# Antibody replacements against a Streptomyces cellulose binding domain-containing protein

Target sequence (residues cited without a prefix): MTGLTAGTAYTFAVYARDAAGNRSPRSAPVNITTEDTPGGTCSVVHRATNEWPGGFQGEIVIRNTGTTAVNGWTLAFAFADGQTITNMWGGTPTQTGADVRVAAASYTAGIPAGGSVTVGFIGSKGATNTAPTAFTLNGGTCAAA

Starting antibody Fv (heavy chain H: and light chain L:, each numbered sequentially): VH: QVQLQQPGTDLVKPGASVKLSCKASGYISSSSQFHWVKQRPGQGLEWIGNIYLQYGETNQNEKFKNKATLTVDKSSSTAYMHLSSLTSEDSAVYYCAIYEFPNTYWGQGTTLTVSS VL: DIVMTQSQKFMSTSVGDRVSVTCKASQNVKSFLAWYQQKPGQSPKALIYSASYRYSGVPDRFTGSGSGTDFTLTISDVQSEDLTEYFCEQLYKFPYTFGGGTKLEIK

Co-folded model of the target and the binder:
């Protein structure tokens, strides 16, 4: 059931977007290896935009790849390295151990057809800061970017 | 702040093709998407489609599917729209835009004139 | 395609007044409706998203309301710079579609 986990290396040629009819430009990979299963109607990218000892600034971009709008959302993912969210804007986090659920803020709850929303946060970390790569939106598995 | 730079005018002959550009400056996220909108005098605004910066995926208005081809150059943060088989009905201002919470950015538009 | 109708092409008003611009969708678009301002010779400026939320930097006198098929942009205490054109756009379903526009003029 849960065969895909954050931080698990998967061998993948860039083919998942071909099944959706999109062109996938072949470029040097920046994000190393998350299996791109043909996903539902979402794509999520999580990254550190700034880091310092004990902390980091994170950015999560949620893209609705469907042809109709998403009205209300809950994002779920897990941290691999003991990171915690200390402050977030654009969503309300609930964290239990490694597992994070983000409920939409009222002003980010609508994602237009083909549109996206961005959630920002401040997190704590130790020596390593592996970015999550496996996400669900409203219970559906999202494609990695 | 993000700024979208478009050439101000372009003059082309009927039957020709043109490639319109939209260059973003400033920070844009990997999920950024460029939207193209056509505005003819007295006819309002028409959405042509969008293109995602990261992998070049598109959604296009069926009306423009055989008229406009959208591409993107990720390294220069530049979106392109190729318009083919130009007629006088293609004379318009063409805007590019980026929709990003909490801001929306619009270029100043390119005025395309198709004239013999 | 979802047709967006702004039944009033022109509206007359005075500085300091309260004016309401309407937009009707041919189908239920829930709250996926944006409002734009466009001055002559300029690109559109986004005012409202998701029917009722102001973009950053938009003055409080601009208020969006409605859901489903009937939407309103209300401008309280109209300023001279507000006497220009307004468009709605639905973002519920592809293709995105715009209303025909409403021009506010001095009475």
């Amino acid at each position: 059931m849960t065969g895909l986990t954050a931080g698990t290396a998967y061998t993948f040629a860039v083919y998942a977007r071909d099944a959706a009819g999109n062109r996938s430009p072949r470029s040097a990979p920046v994000n190393i290896t998350t299996e791109d299963t043909p996903g539902g109607t979402c794509s999520v990218v999580h990254r550190a935009t700034n880091e310092w000892p004990g902390g980091f600034q994170g950015e999560i971009v949620i893209r609705n790849t469907g042809t109709t709008a998403v009205n209300g959302w809950t994002l779920a993912f897990a941290f691999a390295d003991g990171q915690t969210i200390t402050n977030m804007w654009g969503g309300t986090p609930t964290q239990t151990g490694a597992d994070v659920r983000v409920a939409a803020a009222s002003y980010t709850a609508g994602i237009p057809a083909g549109g996206s929303v961005t959630v920002g946060f401040i997190g704590s970390k130790g020596a390593t800061n592996t970015a999550p790569t496996a996400f669900t939106l409203n219970g559906g598995t999202c494609a990695a970017a | 702040q993000v700024q979208l730079q478009q050439p101000g005018t372009d003059l082309v002959k009927p039957g020709a093709s043109v490639k319109l550009s939209c260059k973003a400056s400033g920070y844009i996220s990997s999920s950024s998407q460029f939207h193209w909108v056509k505005q003819r005098p007295g006819q309002g605004l028409e959405w042509i489609g969008n293109i995602y910066l990261q992998y070049g995926e598109t959604n296009q208005n069926e009306k423009f599917k055989n008229k406009a081809t959208l591409t993107v150059d990720k390294s220069s943060s530049t979106a392109y729209m190729h318009l083919s088989s130009l007629t006088s009905e293609d004379s318009a201002v063409y805007y590019c835009a980026i929709y990003e919470f909490p801001n929306t950015y619009w270029g100043q538009g390119t005025t395309l004139t198709v004239s013999s | 395609d979802i047709v967006m109708t702004q039944s009033q092409k022109f509206m007359s008003t005075s500085v300091g007044d309260r004016v309401s611009v309407t937009c009707k969708a041919s189908q239920n678009v829930k709250s996926f409706l944006a409002w734009y301002q466009q001055k002559p010779g300029q690109s559109p400026k986004a005012l409202i998203y998701s029917a009722s939320y102001r973009y950053s930097g938009v003055p409080d006198r601009f208020t969006g309301s409605g859901s489903g098929t009937d939407f309103t942009l209300t401008i309280s205490d109209v300023q001279s710079e507000d006497l220009t054109e307004y468009f709605c756009e639905q973002l519920y379903k592809f293709p995105y579609t715009f209303g025909g526009g409403t021009k506010l003029e001095i009475k």

All structures and binding effects here are predicted by computation, and none has been measured.

## Step 1: H:E57->N

Q: H:E57 in CDR-H2 forms a salt bridge with the target's R63. Does H:E57->N bind more tightly than the starting design?

A: No, predicted binding is weaker, so the starting design remains the current lead. The variant cannot be placed reliably on the target. Asparagine is shorter and uncharged, so losing the attraction to R63 is a plausible cause.

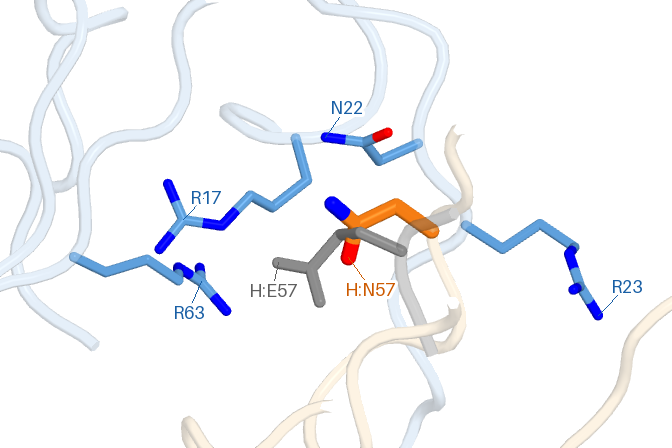
H:E57->N laid onto the earlier pose near R17, N22, R23 and R63, with the old side chain gray, the new one orange and target residues blue. Only one of the repeated predictions is pictured each time, with dashes for its possible hydrogen bonds; the text goes by what most predictions agree on, which may be fewer bonds.

## Step 2: H:S30->I, H:Y55->F, L:F94->S and L:Y96->E

Q: H:S30 grazes V45 and R47, while H:Y55 rests against A145 and hydrogen-bonds to its backbone. In CDR-L3, L:F94 lies against T67, A113 and G114, sharing a backbone hydrogen bond with T67, and L:Y96 touches A113 and bonds to its backbone. Can I order H:S30->I, H:Y55->F, L:F94->S and L:Y96->E together without losing binding?

A: No, predicted binding drops sharply, and the set is discarded. No dependable pose emerges. Stripping the aromatic rings from beside A113 and introducing a charge could be responsible, but no replacement is isolated.

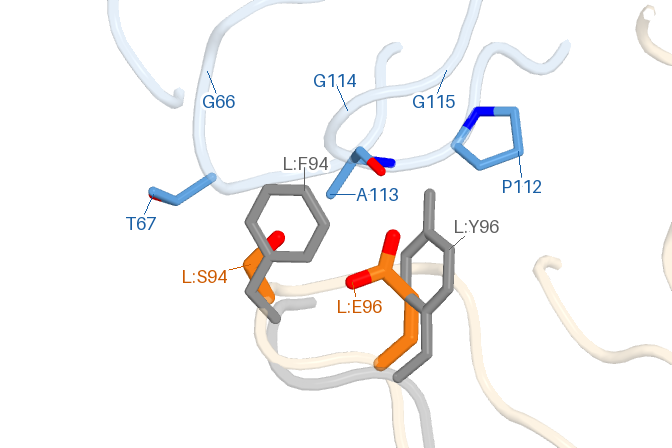
L:F94->S and L:Y96->E beside G66, T67 and the P112 to G115 stretch.

## Step 3: L:Y92->F

Q: L:Y92 in CDR-L3 sits against A69, and their backbones are hydrogen-bonded. After L:Y92->F, does the antibody bind more or less avidly?

A: Less avidly, the prediction suggests, so tyrosine stays. Phenylalanine keeps the same A69 contacts, although H:F101 comes away from Y107 and T108. The local contacts do not explain why removing the hydroxyl matters.

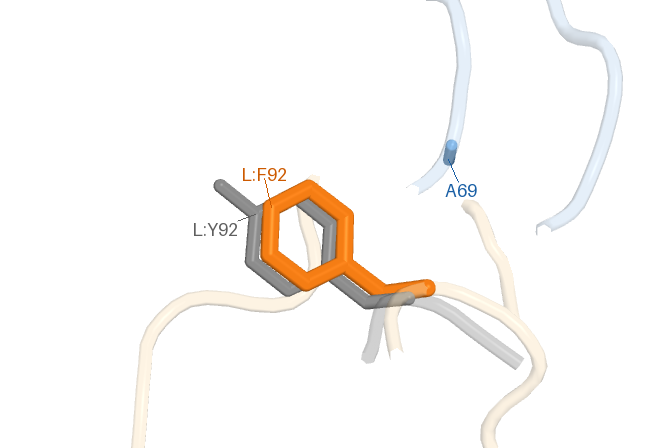
L:Y92->F beside A69, with the old binder laid onto the new pose.

## Step 4: H:S30->A

Q: H:S30 in CDR-H1 only brushes V45 and R47. Does H:S30->A bind less well than the current lead?

A: No, it is predicted to bind about as well, and the lead is unchanged. Alanine makes no lasting contact, the antibody repositions, and H:S31 leaves V61. The serine hydroxyl seems to contribute little here.

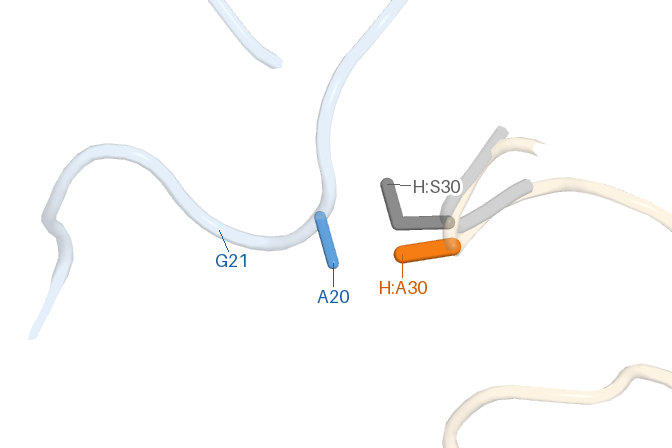
H:S30->A near A20 and G21, with the old binder laid onto the new pose.

## Step 5: H:Q33->N

Q: H:Q33 in CDR-H1 hydrogen-bonds to the backbone of G114. Does H:Q33->N bind more tightly than the current lead?

A: Yes, predicted binding is tighter, and this becomes the current lead. Asparagine keeps the G114 bond as the antibody settles differently. H:S32 and the backbone of H:S31 now bond to R63, and H:Y52 meets T65. In exchange, H:S31 leaves V61, H:Y52 loses its G114 bond and H:Y55 leaves A145. The shorter amide may draw the loop closer to R63.

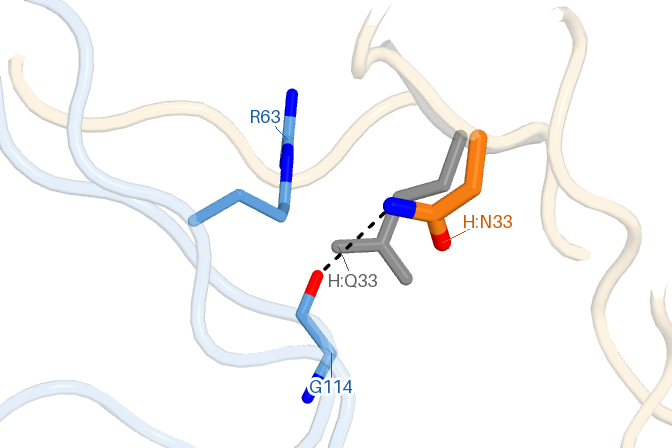
H:Q33->N with R63 and G114, the old binder laid onto the new pose.

## Step 6: H:S29->F, H:S31->N, H:Y55->F and L:L91->P

Q: H:S29 skims V45 and V61, H:S31 touches R63 and bonds to it through its own backbone, and H:Y55 has no regular contact. L:L91 lies against P112 and shares a backbone bond with A113. Can I order H:S29->F, H:S31->N, H:Y55->F and L:L91->P together without losing binding?

A: Yes, binding is predicted to improve, and all four enter the current lead. H:F29 covers V45, R47 and V61. H:N31 keeps the R63 contacts, reaches V45 and bonds to the S43 backbone. H:F55 stays clear of the target, and L:P91 preserves leucine's contacts. The antibody moves, and H:S32 loses its R63 bond. Fuller coverage of the valine-bearing strands may explain the gain, though no single replacement can be credited.

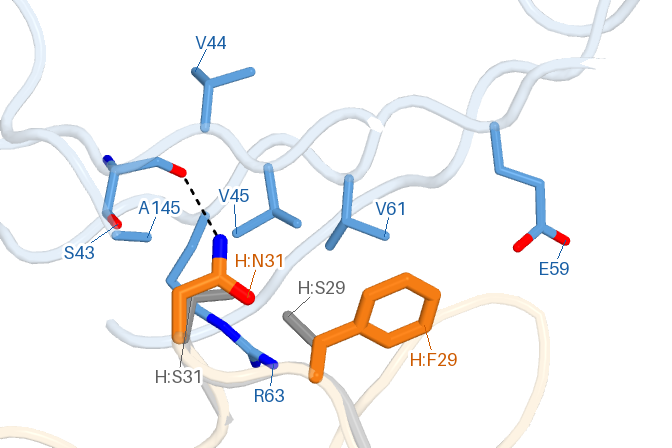
H:S31->N and H:S29->F near S43, V45, E59, V61 and R63.

## Step 7: H:S32->P

Q: H:S32 now makes only glancing contact with R63. After H:S32->P, does the antibody bind more or less avidly?

A: Less avidly, as modelled, so serine stays. Proline makes no stable contact and the antibody is displaced. H:E100 gains a bond to S116, but H:Y27 leaves R47, and H:F29 leaves V45 and V61. Proline's constrained backbone may distort CDR-H1 and pull these rings away.

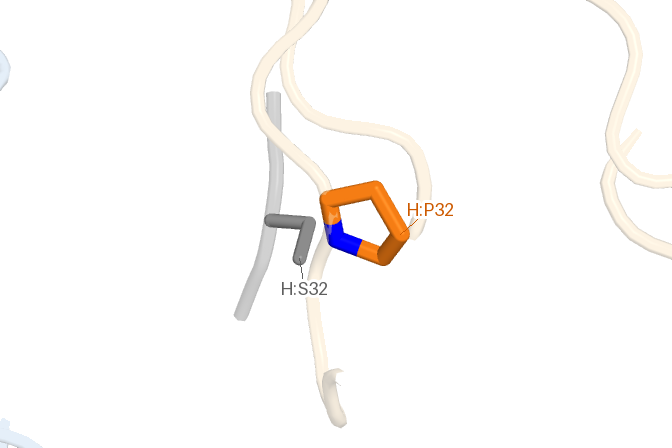
H:S32->P with the old binder laid onto the new pose and no target residue near enough to draw.

## Step 8: H:F101->Y

Q: H:F101 in CDR-H3 rests against T108 and V117, and its backbone bonds to T118. Does H:F101->Y bind less well than the current lead?

A: No, predicted binding is about equal, and phenylalanine is retained. Tyrosine contacts P112 instead and forms a backbone-to-backbone bond with S116. The new contacts appear to compensate for the old.

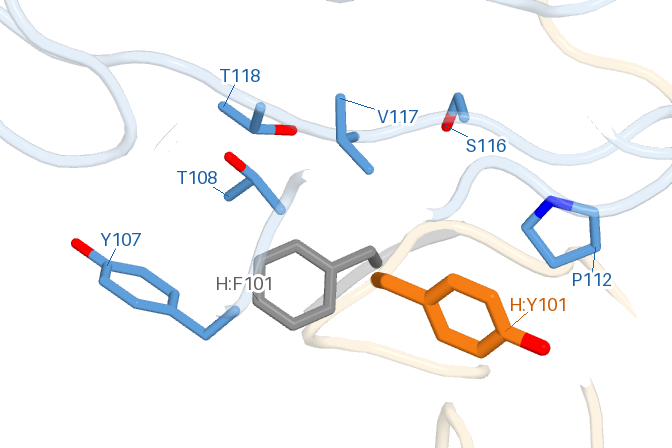
H:F101->Y among Y107, T108, P112, S116, V117 and T118.

## Step 9: L:Y53->L

Q: L:Y53 in CDR-L2 leans against the target's Y107. Does L:Y53->L bind more tightly than the current lead?

A: No, computed binding is essentially unchanged, and tyrosine stays. Leucine also meets Y107, suggesting that a nonpolar surface suffices without an aromatic ring.

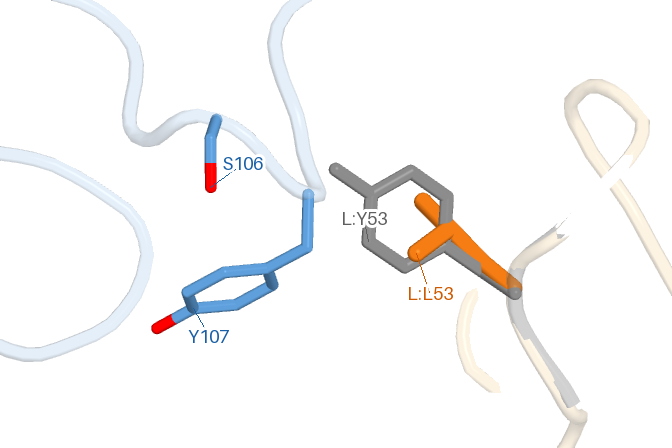
L:Y53->L beside S106 and Y107.

## Step 10: H:Y52->K, H:Y99->F, L:Y53->W and L:F94->V

Q: H:Y52 lies against R63 and T65 and bonds to the N64 backbone, while the backbone of H:Y99 bonds to R63. L:Y53 touches Y107, and L:F94 touches T67 and A113, with a backbone bond to T67. Can I order H:Y52->K, H:Y99->F, L:Y53->W and L:F94->V together without losing binding?

A: No, predicted binding falls steeply, and none is kept. H:K52 trades tyrosine's contacts for a bond to S43, and H:F99 only grazes R63, G115 and S116. L:W53 adds S106, while L:V94 holds T67 but loses A113. Nearby, H:N31 moves from R63 to V61, H:N33 meets R63 and H:Q54 bonds to the A145 backbone. Disrupting the contacts around R63, with a positive lysine close by, is a possible cause, but the effects cannot be separated.

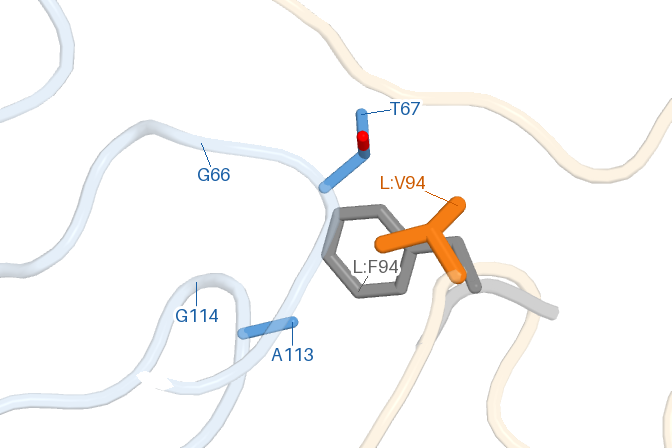
L:F94->V near G66, T67, A113 and G114.

## Step 11: H:N31->M

Q: H:N31 bonds to the S43 backbone, touches V45 and R63, and bonds to R63 through its own backbone. After H:N31->M, does the antibody bind more or less avidly?

A: Apparently neither; predicted binding is similar, and asparagine stays. Methionine rests against S43 and keeps the backbone bond to R63. H:E100 gains a bond to S116, while H:Y99 loses its R63 bond and L:K93 leaves T68. The amide seems dispensable, perhaps because the retained bond does not need it.

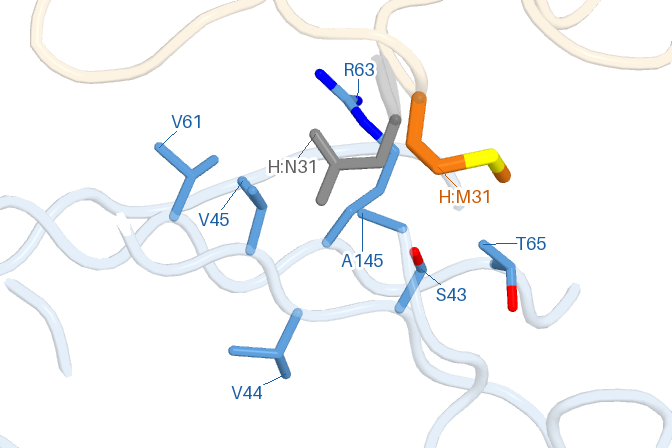
H:N31->M near S43, V45, V61, R63 and T65.

## Step 12: H:P102->F

Q: H:P102 in CDR-H3 just reaches T118. Does H:P102->F bind less well than the current lead?

A: No, it is predicted to bind better and becomes the current lead. The ring settles against T118. H:F101 also gains T118 packing, and both its backbone and H:E100 bond to S116, although H:F29 leaves V45. A larger nonpolar side chain and a freer backbone probably help CDR-H3 fit this strand.

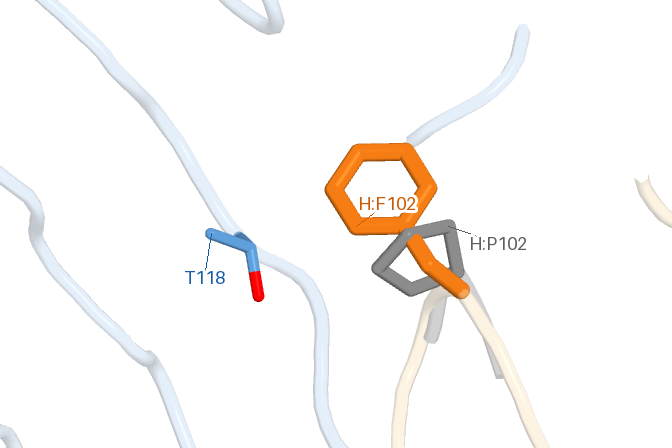
H:P102->F beside T118.

## Step 13: H:Y52->T

Q: H:Y52 in CDR-H2 spans R63 and T65 and bonds to the N64 backbone. Does H:Y52->T bind more tightly than the current lead?

A: No, predicted binding is weaker, so tyrosine stays. Threonine makes no consistent target contact. It also carries a hydroxyl, but likely lacks the reach and broad face of tyrosine.

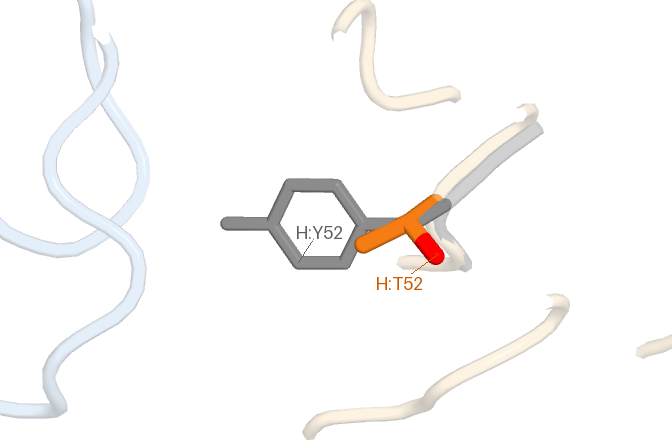
H:Y52->T with the old binder laid onto the new pose and no target residue near enough to draw.

## Step 14: L:F94->L

Q: L:F94 nestles against T67 and A113 and shares a backbone bond with T67. Can I order L:F94->L without losing binding?

A: Yes, predicted binding holds steady, though the lead keeps phenylalanine. Leucine reproduces these contacts. Elsewhere, H:F29 gains R47, H:Y52 loses its N64 bond and L:K93 leaves T68. Nonpolar bulk seems to be enough here. The smaller serine and valine appeared only in combinations, so their own effects are unknown.

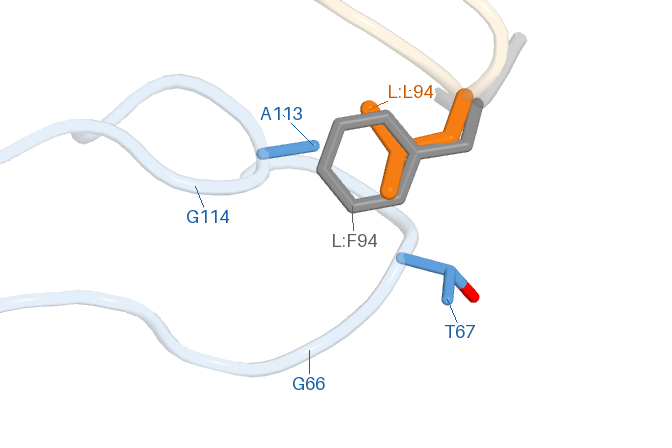
L:F94->L near G66, T67, A113 and G114.

## Step 15: H:Y27->W

Q: H:Y27 in CDR-H1 lies against R47. After H:Y27->W, does the antibody bind more or less avidly?

A: Neither, according to the prediction, and tyrosine stays. Tryptophan makes the same contact. Aromatic faces generally suit arginine, and the larger ring seems to add nothing.

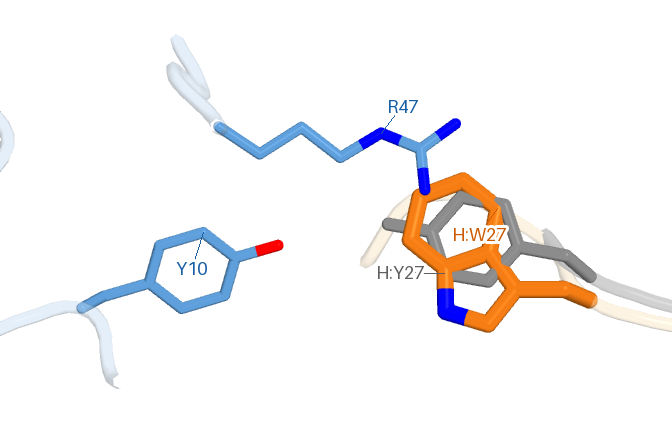
H:Y27->W near Y10 and R47.

## Step 16: H:E100->Q

Q: H:E100 in CDR-H3 forms a salt bridge with R63 and a hydrogen bond with S116. Does H:E100->Q bind less well than the current lead?

A: Yes, less well in the prediction, so glutamate stays. Glutamine only brushes S116 and the antibody repositions. H:F29 gains V45 and R47, but the bonds from H:Y52 to N64 and from H:F101 to S116 disappear. Since the two side chains are similar in size, the lost charge is the likely cause.

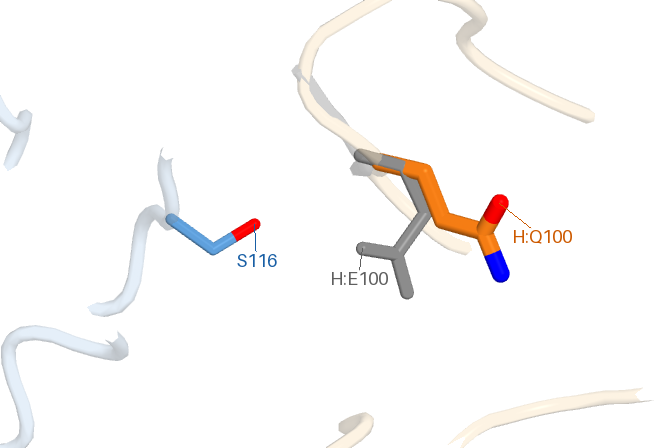
H:E100->Q near S116, with the old binder laid onto the new pose.

## The resulting design

The best design is the lead from step 12, carrying H:S29->F, H:S31->N, H:Q33->N, H:Y55->F, H:P102->F and L:L91->P. It is predicted to bind far better than the starting antibody, with a confidently modelled interface.

Final sequence: VH: QVQLQQPGTDLVKPGASVKLSCKASGYIFSNSNFHWVKQRPGQGLEWIGNIYLQFGETNQNEKFKNKATLTVDKSSSTAYMHLSSLTSEDSAVYYCAIYEFFNTYWGQGTTLTVSS VL: DIVMTQSQKFMSTSVGDRVSVTCKASQNVKSFLAWYQQKPGQSPKALIYSASYRYSGVPDRFTGSGSGTDFTLTISDVQSEDLTEYFCEQPYKFPYTFGGGTKLEIK

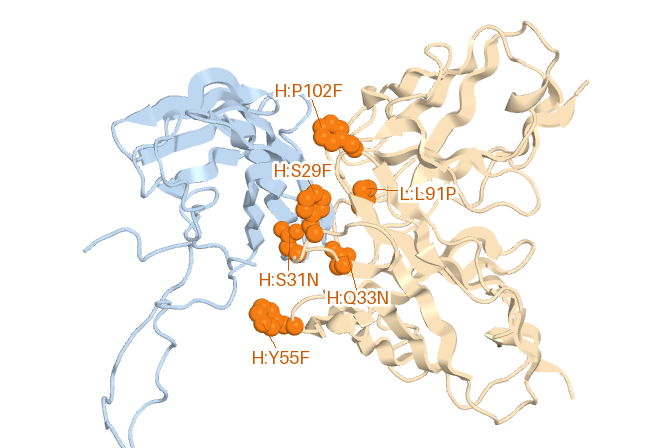
The whole final complex, with the target pale blue, the binder pale orange and side chains that differ from the start as orange spheres.

## What this target wants from a binder

The predictions favor surrounding R63 with an acidic partner at H:E100, a long aromatic side chain at H:Y52 and backbone bonds from H:N31 and H:Y99. At H:33, asparagine suits the G114 backbone better than glutamine. They also favor a bulky nonpolar H:F102 against T118, beside an aromatic residue at H:101. H:F29 covers E59 and V61, although its benefit was never isolated.

The light chain holds the target's loops. L:P91, L:Y92 and L:F94 make backbone bonds to A113, A69 and T67, respectively, and L:Y96 bonds to the A113 backbone. L:F32, never varied, covers A69, N71 and G110 to P112. Leucine is tolerated at L:53 or L:94, as are tryptophan at H:27, methionine at H:31 and tyrosine at H:101.

The predictions argue against neutralizing H:E100 or, in the starting design at least, H:E57. They also disfavor shrinking H:Y52, putting proline at H:32 and removing the hydroxyl of L:Y92. Both sharply weaker combinations replaced interface aromatics with small or charged residues, which is a reason for caution without singling out any one replacement.